Side-chain replacements in an antibody Fv directed at the bacterial UPF0213 protein EZJ58_4685

Target sequence: MSTSWYLYLIRTGDGILYTGITTDVTRRLRQHERGVGAKALRGRGPLTLVFHCPAGDRSNALQWEYRIKQLTHGQKEQLVSAPVSALEDMWSSVFPRRA

Starting Fv: VH: QVQLVQSGAEVKKPGSSVKVSCKASGGFSYNFYLGWVRQAPGQGLEWVGSVDVQSGTANYARKFQGRVTITADKSSNIAYMELTSLRFEDTAVYYCARIRVLYPVKNLGDYGLLLIVWGQGTTVTVSS VL: QSALTQPPSASGSPGQSVTISCTGTYNDIGRHNFVSWYQQHAGKVPKLMIFEVKYRPSGVPDRFSGSKSGNTASLTVSGLQAEDEADYYCSSSGSDPGILVFGGGTKLTVL

The predicted pose of the binder on its target:
């Protein structure tokens, strides 16, 4: 059985949107709170989880993390308010399709 | 696109009950929360309550405590708001709305609520 | 009564700027950033315009901006256009778990 992964966005106190993936969102948030998570988040509180969703297996989650990290800040902001059900729906509903 | 489609208008007598439905056309997804907001004629927006559709856990504004029940049926992708002991003042348009929850990493019990998708509204008229 | 206080009306001429205030308590506004603004045209459903004090959803023009100072949040509409004529509601969450509070609403008239 493959482990389910999740993609998430954290807003920092200075307004940056951090992209990450994890198998356990609650555990990962506590690591960030305690300063033992991502180095990029240390000292940038208060931190807010503003988005999270299932991302499939590890390979799928890594592909989505890469794609989301390539977005501009404004494009990431669109994800926070986007009415999405799954990553595939999220991608096509937030970003224009190319023919 | 997720859409929220609500049941039709209702005319009710004082003392009766009404149950408004709200169907999510794309189904209920992971981390799906639904809120209910009402608006009396010529008045502002008023929060009624919410439900986590996966767990069935609901929260109600103090004003409605004891008169409102908010539920969700995952198998049909329909949520319901039932308001009992209707009064003339309950005449309003009732909206369902999808909630995006914002979680502070510190104090995970506090959270923000964004109403990102709105149903078309259901008019409930209470008259004798 | 509403826990968040807004002026009942505001007005401006096309091209001008208008600011709508939303005042609450420390618990409603001052201690967190879970303040949002909703626009409602007459006969239409509300639409999210601003969240977390100042961020815009997709499709909301940058002439809509938000800010907060102390226990007062503000929505500023610059470059006012006829289509901006609507009711505007602030909201706050995070004071009580699972509870959203709305302001009383402001009717914005474009002169």
């Amino acid at each position: 059985m493959s482990t389910s992964w999740y993609l998430y966005l954290i807003r920092t106190g200075d307004g940056i949107l951090y992209t990450g993936i994890t198998t356990d969102v609650t555990r990962r948030l506590r690591q960030h709170e305690r300063g033992v998570g991502a180095k990029a988040l240390r000292g940038r509180g208060p931190l807010t989880l503003v988005f999270h969703c299932p991302a499939g297996d590890r390979s799928n989650a890594l592909q989505w993390e890469y794609r989301i990290k390539q977005l501009t800040h404004g494009q990431k902001e669109q994800l926070v308010s986007a009415p999405v059900s799954a990553l595939e729906d999220m991608w096509s509903s937030v970003f224009p399709r190319r023919a | 696109q997720v859409q929220l489609v609500q049941s039709g208008a209702e005319v009710k007598k004082p003392g009766s009950s009404v149950k408004v439905s709200c169907k999510a056309s794309g189904g209920f997804s992971y981390n799906f929360y639904l809120g209910w907001v009402r608006q009396a004629p010529g008045q502002g927006l008023e929060w009624v309550g919410s439900v986590d559709v996966q767990s069935g856990t609901a929260n109600y504004a103090r004003k409605f405590q004891g008169r409102v029940t908010i539920t969700a049926d995952k198998s049909s992708n329909i949520a319901y708001m039932e308001l009992t002991s209707l009064r003339f003042e309950d005449t309003a348009v009732y909206y369902c709305a999808r909630i995006r929850v914002l979680y502070p990493v510190k104090n995970l019990g506090d959270y923000g609520l964004l109403l990102i998708v709105w149903g078309q509204g259901t008019t409930v008229t209470v008259s004798s | 009564q509403s826990a968040l206080t807004q002026p009942p009306s505001a007005s401006g001429s096309p091209g001008q700027s208008v600011t709508i205030s939303c005042t609450g308590t420390y618990n409603d506004i001052g201690r967190h950033n879970f303040v949002s603004w909703y626009q409602q045209h007459a006969g239409k459903v509300p639409k999210l315009m601003i969240f977390e004090v100042k961020y815009r959803p997709s499709g909301v023009p940058d002439r809509f901006s938000g800010s907060k100072s102390g226990n007062t949040a503000s929505l500023t509409v610059s470059g006012l256009q006829a289509e901006d004529e609507a009711d505007y509601y602030c909201s706050s969450s995070g004071s009580d778990p699972g509870i959203l509070v709305f302001g009383g609403g402001t009717k914005l008239t474009v002169l």

In the starting model, the Fv covered a site made of strands and neighbouring helices and loops. CDR-H3 ran from the helical residues Leu29 and Glu33, along the segment from Leu47 to Phe51, to the stretch from Leu79 to Pro83. CDR-H1 lay near His52 and Ser85, while the light chain met Arg11, Thr48, Glu77, Val80 and Ser81. All structures and outcomes described here came from computation, and no affinity was measured.

Binder residues carry the prefix H: or L: for the heavy or light chain, and target residues carry none. Numbering is sequential along each chain and follows no antibody scheme. Each round was compared with the template, meaning the best design up to that point.

1. The opening round combined H:S29T + L:E52F. H:Ser29, in CDR-H1, had rested against Ser85, and L:Glu52, in CDR-L2, had formed a salt bridge with Arg11. The calculation strongly disfavored the pair, and the template was kept. No reliable binding arrangement emerged, so new contacts could not be assigned. Phenylalanine cannot balance the charge of arginine, which made the lost salt bridge a plausible cause, although the threonine was not tested alone.

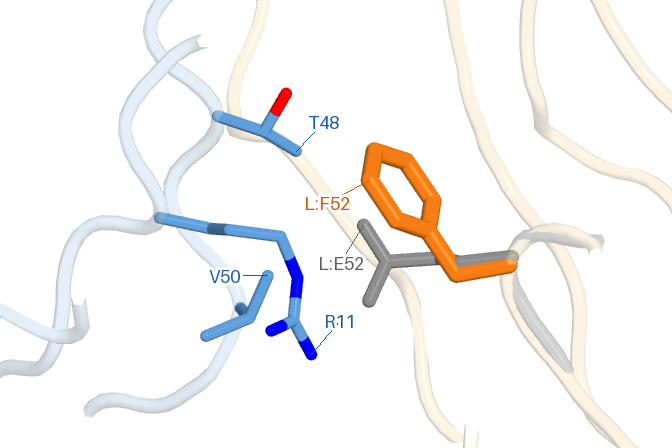
L:E52F overlaid on the template's pose near Arg11, Thr48 and Val50, with the old side chain in gray, the new one in orange and target residues in blue. These views use one predicted model apiece and draw its polar contacts as dashes; only those that persist from model to model count as bonds in the text.

2. H:Y30H + H:R100Y altered two heavy-chain loops. H:Tyr30 had lain against Tyr6, His52, Cys53 and Pro54, with a hydrogen bond to His52. H:Arg100, in CDR-H3, had touched Phe51 and hydrogen-bonded to the backbone of Leu79, Val80 and Ala82. By the model, this variant was far less likely to bind. It could not be placed with confidence and was dropped. Arginine can donate hydrogen bonds to several carbonyls at once, which tyrosine cannot, and histidine offers less surface than tyrosine; either loss may have mattered.

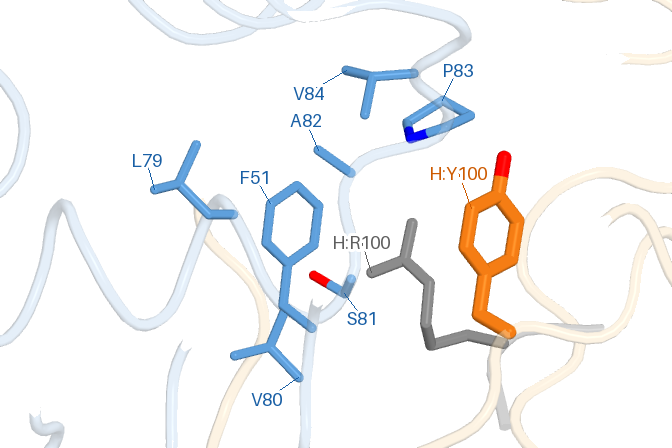
H:R100Y overlaid on the template's pose, with Phe51 and the stretch from Leu79 to Val84.

3. H:V105W + L:F34Y enlarged two side chains. H:Val105, in CDR-H3, had nestled among Leu29, Glu33, Leu47 and Thr48 and made a main-chain hydrogen bond with Leu47, while L:Phe34, in CDR-L1, had touched Thr48. The pair was heavily disfavored by the calculation and discarded. Its position on the target was uncertain. Tryptophan was probably too bulky for a space that suited valine, though the added tyrosine hydroxyl could also have contributed.

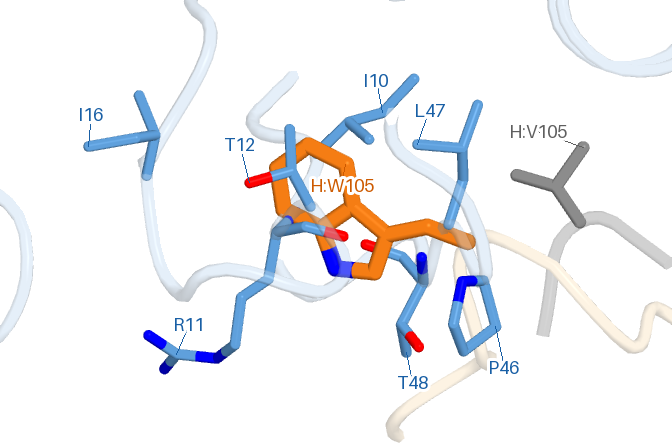
H:V105W overlaid on the template's pose, near Ile10, Arg11, Pro46, Leu47 and Thr48.

4. H:Y30S + H:R100L returned to the tyrosine beside His52 and the arginine bonded to the backbone around Val80. The model judged binding much less likely, and the template stood. Again there was no dependable complex to inspect. Serine lacks the ring's packing surface and leucine has no side-chain donors, so both sets of interactions were presumably weakened, in unknown proportion.

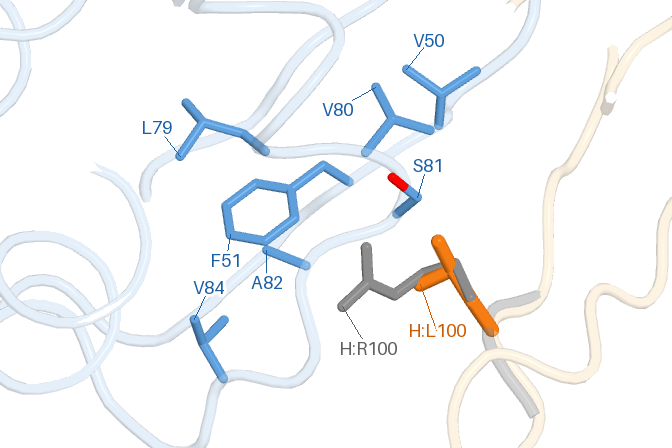
H:R100L overlaid on the template's pose, near Phe51, Leu79, Val80 and Ala82.

5. H:P104V + L:S58H changed two residues in marginal contact. H:Pro104, in CDR-H3, had grazed Leu47 and Thr48, and L:Ser58, in CDR-L2, had grazed Gln78 and Ser81. The calculation was essentially indifferent, and neither replacement was retained. H:Val104 remained as peripheral as the proline, L:His58 touched and hydrogen-bonded to Gln78, and H:Lys106 came against Glu33. These extra contacts brought no net predicted benefit, perhaps because exposed polar groups are served about as well by water.

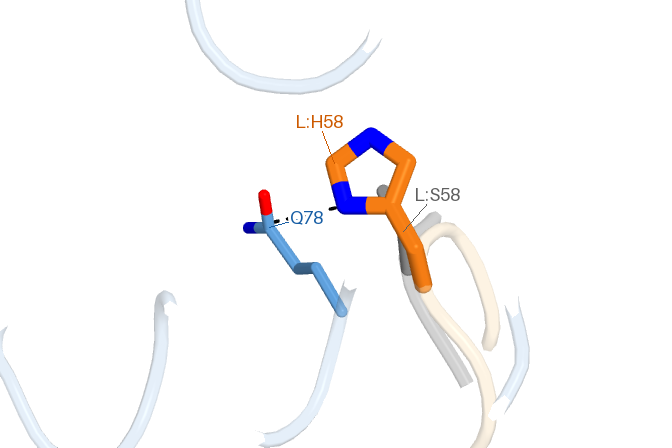
L:S58H beside Gln78.

6. The next pair was H:Y30K + L:P57L. H:Tyr30 had covered the patch from His52 to Pro54, and L:Pro57, in CDR-L2, had leaned on Ser81. Binding became far less likely, by the model, and the variant was set aside. It yielded no trustworthy arrangement. Like histidine and serine, lysine may have failed to reproduce the broad face of tyrosine, but each had been accompanied by another replacement, and here the loss of proline could have loosened CDR-L2.

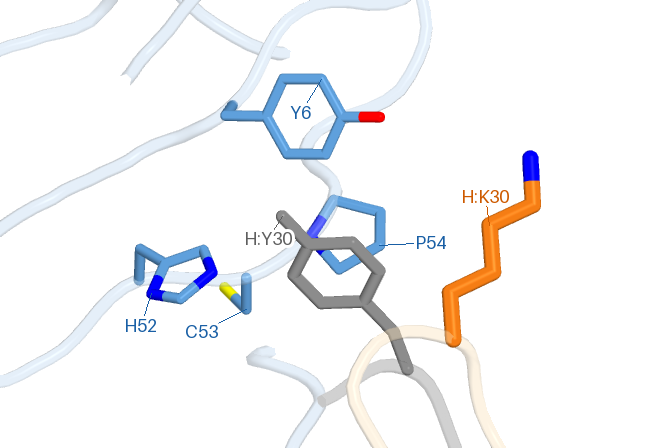
H:Y30K with Tyr6, His52, Cys53 and Pro54.

7. H:R98M + H:R100M exchanged two CDR-H3 arginines. H:Arg98 had only brushed Pro83, Val84 and Ser85, whereas H:Arg100 had supplied the backbone hydrogen bonds and the contact with Phe51. The calculation disfavored the variant, leaving the template in place. H:Met98 skimmed Pro83, and H:Met100 made only faint contact with Val50 and Val80 to Ala82, although H:Lys106 reached Glu33. Methionine, like tyrosine and leucine, lacks arginine's array of donors, so the missing hydrogen bonds were the likeliest explanation.

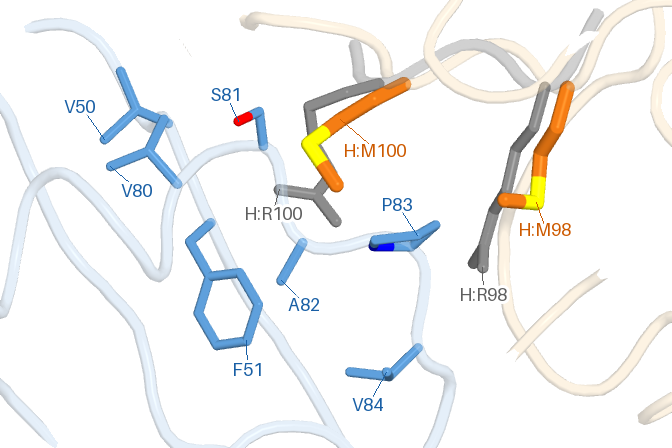
H:R98M + H:R100M with Val50, Phe51 and the stretch from Val80 to Val84.

8. H:G26R + H:F32Y concerned two CDR-H1 residues, neither of which had held a stable contact with the target. This pair was favored by the calculation and became the template. The new residues made no persistent contact either, so the contacts did not explain the gain. A change in loop shape or overall charge was possible, and neither replacement could be credited alone.

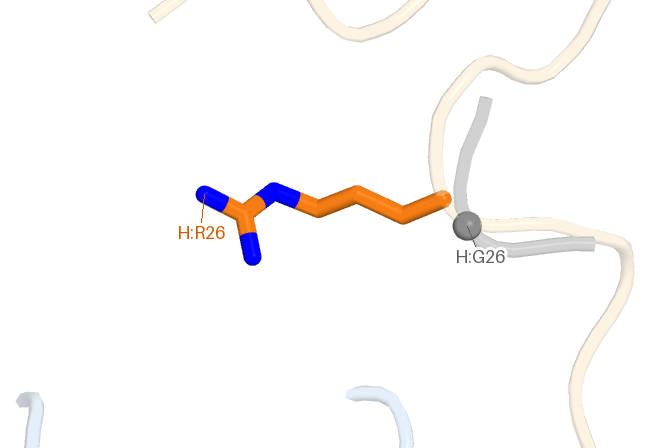
H:G26R, with no target residue near enough to be drawn.

9. In H:Y33T + H:I116L, the CDR-H1 tyrosine had had no regular partner on the target, while the CDR-H3 isoleucine had sat against Pro83. The model found the variant more likely to bind, and both replacements were carried forward. H:Thr33 made no lasting contact, and H:Leu116 lay against Ser81. Moving the branch point of the aliphatic side chain may have improved its fit, but an indirect effect of the smaller residue at H:33 was also possible.

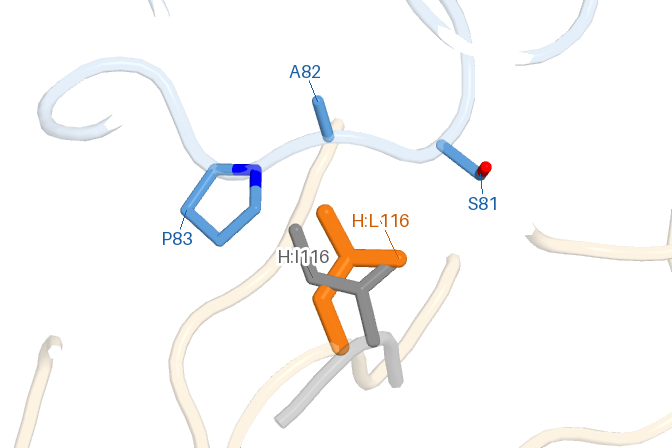
H:I116L with Ser81, Ala82 and Pro83.

10. H:S29R + H:L102M followed. In the current template H:Ser29 no longer touched the target consistently, and H:Leu102, in CDR-H3, rested on Val50. The result was less likely to bind, by the model, and was not adopted. H:Arg29 formed a salt bridge with Asp89, H:Met102 stayed on Val50, and the framework residue H:Val2 met Val84. These contacts did not account for the decline, though the greater flexibility of methionine may have carried a cost.

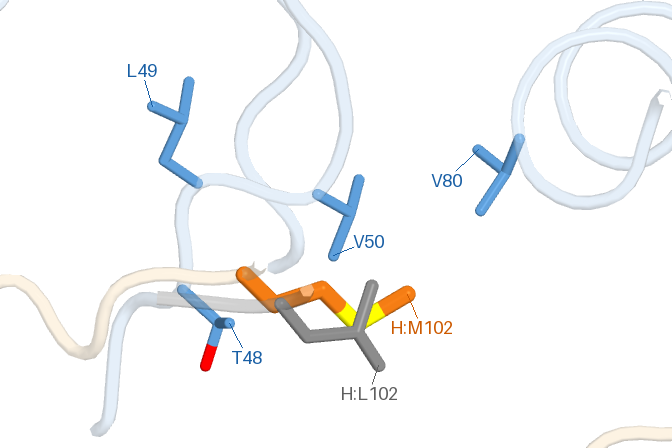
H:L102M with Thr48, Leu49, Val50 and Val80.

11. This round introduced H:N31S + H:L116T + H:V117I. H:Asn31, in CDR-H1, had touched and hydrogen-bonded to His52, H:Leu116 had lain on Ser81, and H:Val117 on Pro83. The calculation strongly disfavored the combination, and the template was unchanged. H:Ser31 lost hold of His52 and H:Thr116 only grazed Ser81 and Pro83, while H:Ile117 remained on Pro83 and L:Ser58 gained a hydrogen bond to Gln78. The two shortened side chains probably left the surface less well covered, but the three effects could not be separated.

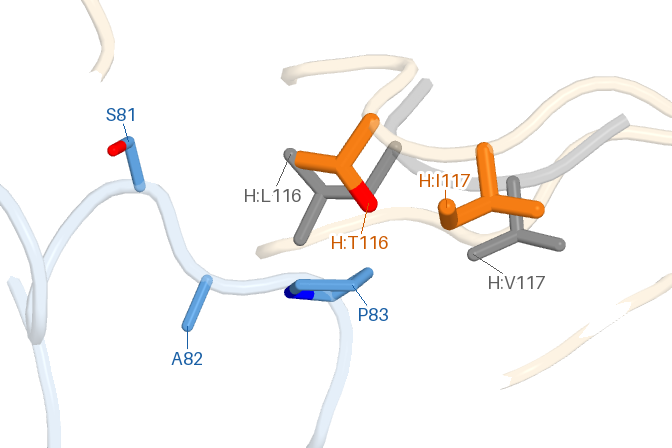
H:L116T + H:V117I with Ser81, Ala82 and Pro83.

12. H:S29R + H:R98S replaced a serine without a stable contact and an arginine that just reached Val84. The predicted likelihood of binding hardly moved, so the template was retained. H:Arg29 now formed a salt bridge with Glu88, H:Ser98 had no consistent partner, and H:Asn31 lost its contacts with His52. Gains and losses may have cancelled. Arginine at H:29 had thus found two different acidic partners without either variant being favored.

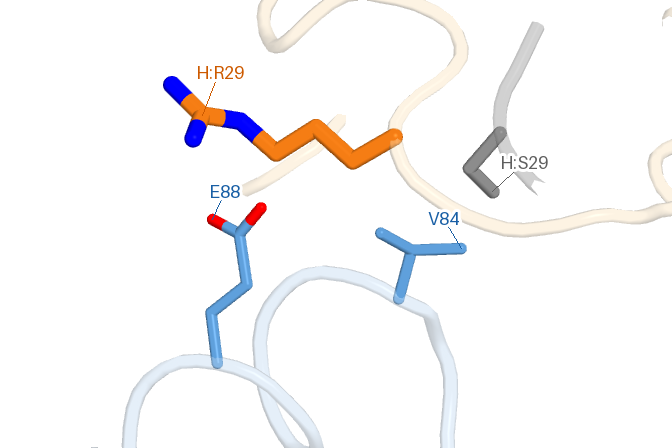
H:S29R with Val84 and Glu88.

13. H:F28S + H:L102M paired a CDR-H1 phenylalanine that had no sustained target contact with the leucine on Val50. The calculation disfavored this variant, and it was not kept. H:Ser28 brushed Ser85, and H:Met102 preserved the contact with Val50, so the contacts offered little explanation. Methionine was common to this round and round 10, which cast suspicion on it without isolating its effect.

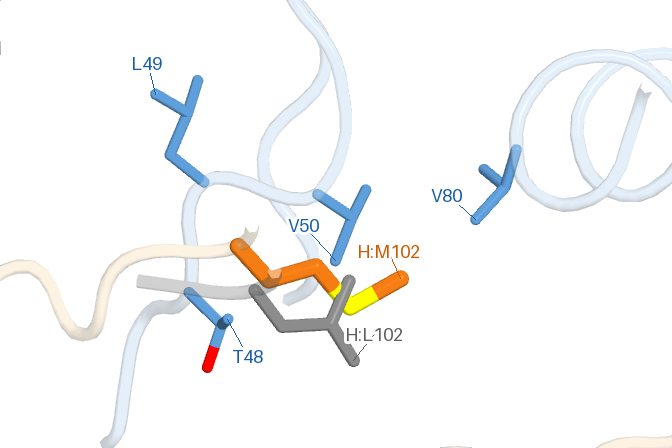
H:L102M beside Val50, with Thr48, Leu49 and Val80.

14. L:E52W + L:Y55K changed two CDR-L2 residues. L:Glu52 had been salt-bridged to Arg11, and L:Tyr55 had lain against Arg11 and Glu77. The model rated the variant far less likely to bind, and the template stayed. No credible placement was obtained. As in round 1, an aromatic residue had displaced the carboxylate, and here lysine also put a positive charge near Arg11. Poorer charge complementarity was a reasonable inference, though bulk and lost ring packing may have added to it.

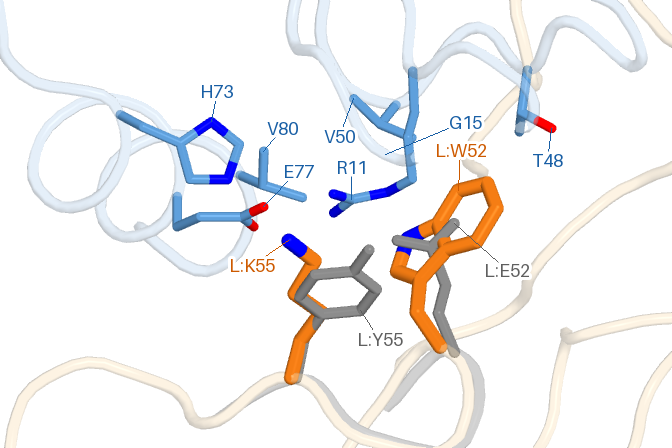
L:E52W + L:Y55K overlaid on the template's pose, near Arg11, Val50, Glu77 and Val80.

15. H:F28S + H:L102M + H:P104T added one replacement to the pair from round 13. H:Phe28 had made no stable contact, H:Leu102 had rested on Val50, and H:Pro104 had grazed Leu47 and Thr48. The calculation favored the combination, which became the template. H:Ser28 had no regular partner, H:Met102 remained on Val50, and H:Thr104 settled against Thr48. H:Tyr103 gained a hydrogen bond to Thr26 and a contact with Leu29, and H:Val105 reached Arg30 while giving up Leu47 and its main-chain bond there. H:Asn31 lost its hydrogen bond to His52. Comparison with round 13 assigned the reversal to H:P104T in this background, possibly because the loop could shift toward the helix. Valine had brought no such gain in round 5, so the threonine hydroxyl or the surrounding replacements probably mattered beyond the removal of proline.

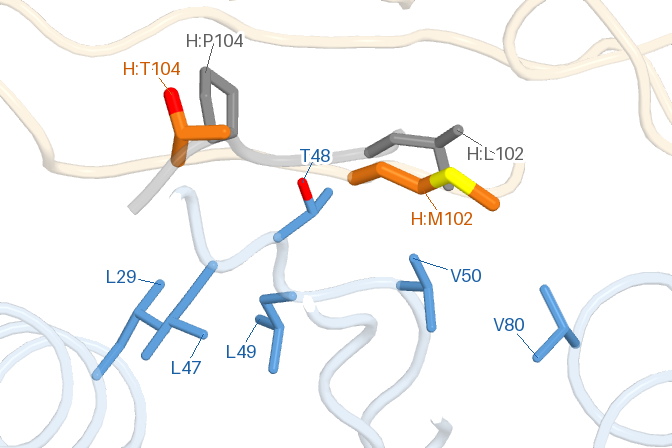
H:L102M + H:P104T with Leu29, Leu47, Thr48, Leu49 and Val50.

The best design overall was that of round 15, carrying H:G26R + H:F28S + H:F32Y + H:Y33T + H:L102M + H:P104T + H:I116L. By the model, it was far more likely to bind than the starting Fv, and its interface was predicted with confidence. In this complex H:Arg26 formed a salt bridge with Asp89, and H:Ser29 and H:Arg98 hydrogen-bonded to Ser85. H:Tyr30 was no longer among the main contacts.

Final Fv: VH: QVQLVQSGAEVKKPGSSVKVSCKASRGSSYNYTLGWVRQAPGQGLEWVGSVDVQSGTANYARKFQGRVTITADKSSNIAYMELTSLRFEDTAVYYCARIRVMYTVKNLGDYGLLLLVWGQGTTVTVSS VL: QSALTQPPSASGSPGQSVTISCTGTYNDIGRHNFVSWYQQHAGKVPKLMIFEVKYRPSGVPDRFSGSKSGNTASLTVSGLQAEDEADYYCSSSGSDPGILVFGGGTKLTVL

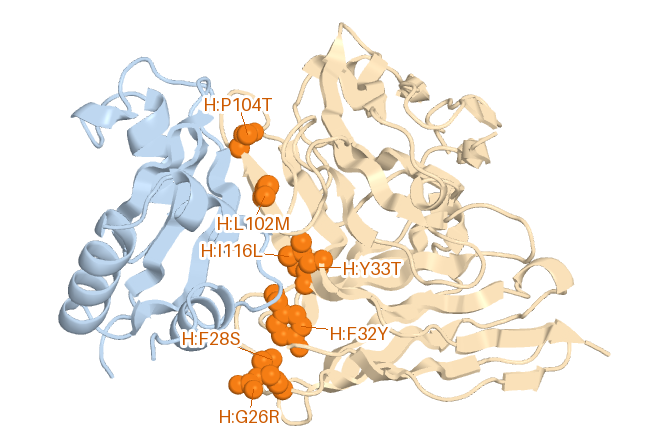
The whole final complex, with the target in pale blue, the binder in pale orange and side chains that differ from the start as orange spheres.

The predictions favored a binder whose CDR-H3 carried most of the interface. This meant arginine at H:100 to bond with the backbone of Val80 and Ala82, a hydrophobic residue at H:102 over Val50, and tyrosine at H:103 pairing with the Leu49 backbone and reaching Thr26. Threonine suited H:104 beside Thr48, at least alongside H:Ser28 and H:Met102. Compact valine at H:105 fitted against Leu29, Arg30 and Glu33, and aliphatic residues at H:116 and H:117 covered Ser81 and Pro83. On the light chain, the favored designs kept an acid at L:52 and tyrosine at L:55 against Arg11.

The changes to avoid, by these predictions, were removal of the donors at H:100, aromatic residues in place of the acid at L:52, great bulk at H:105, a small polar residue at H:116 and, at least in the starting background, loss of tyrosine at H:30. Each was tested only alongside other replacements, so each remained an inference. An extra hydrogen bond or salt bridge at the edge of the site did not reliably make a design more favored.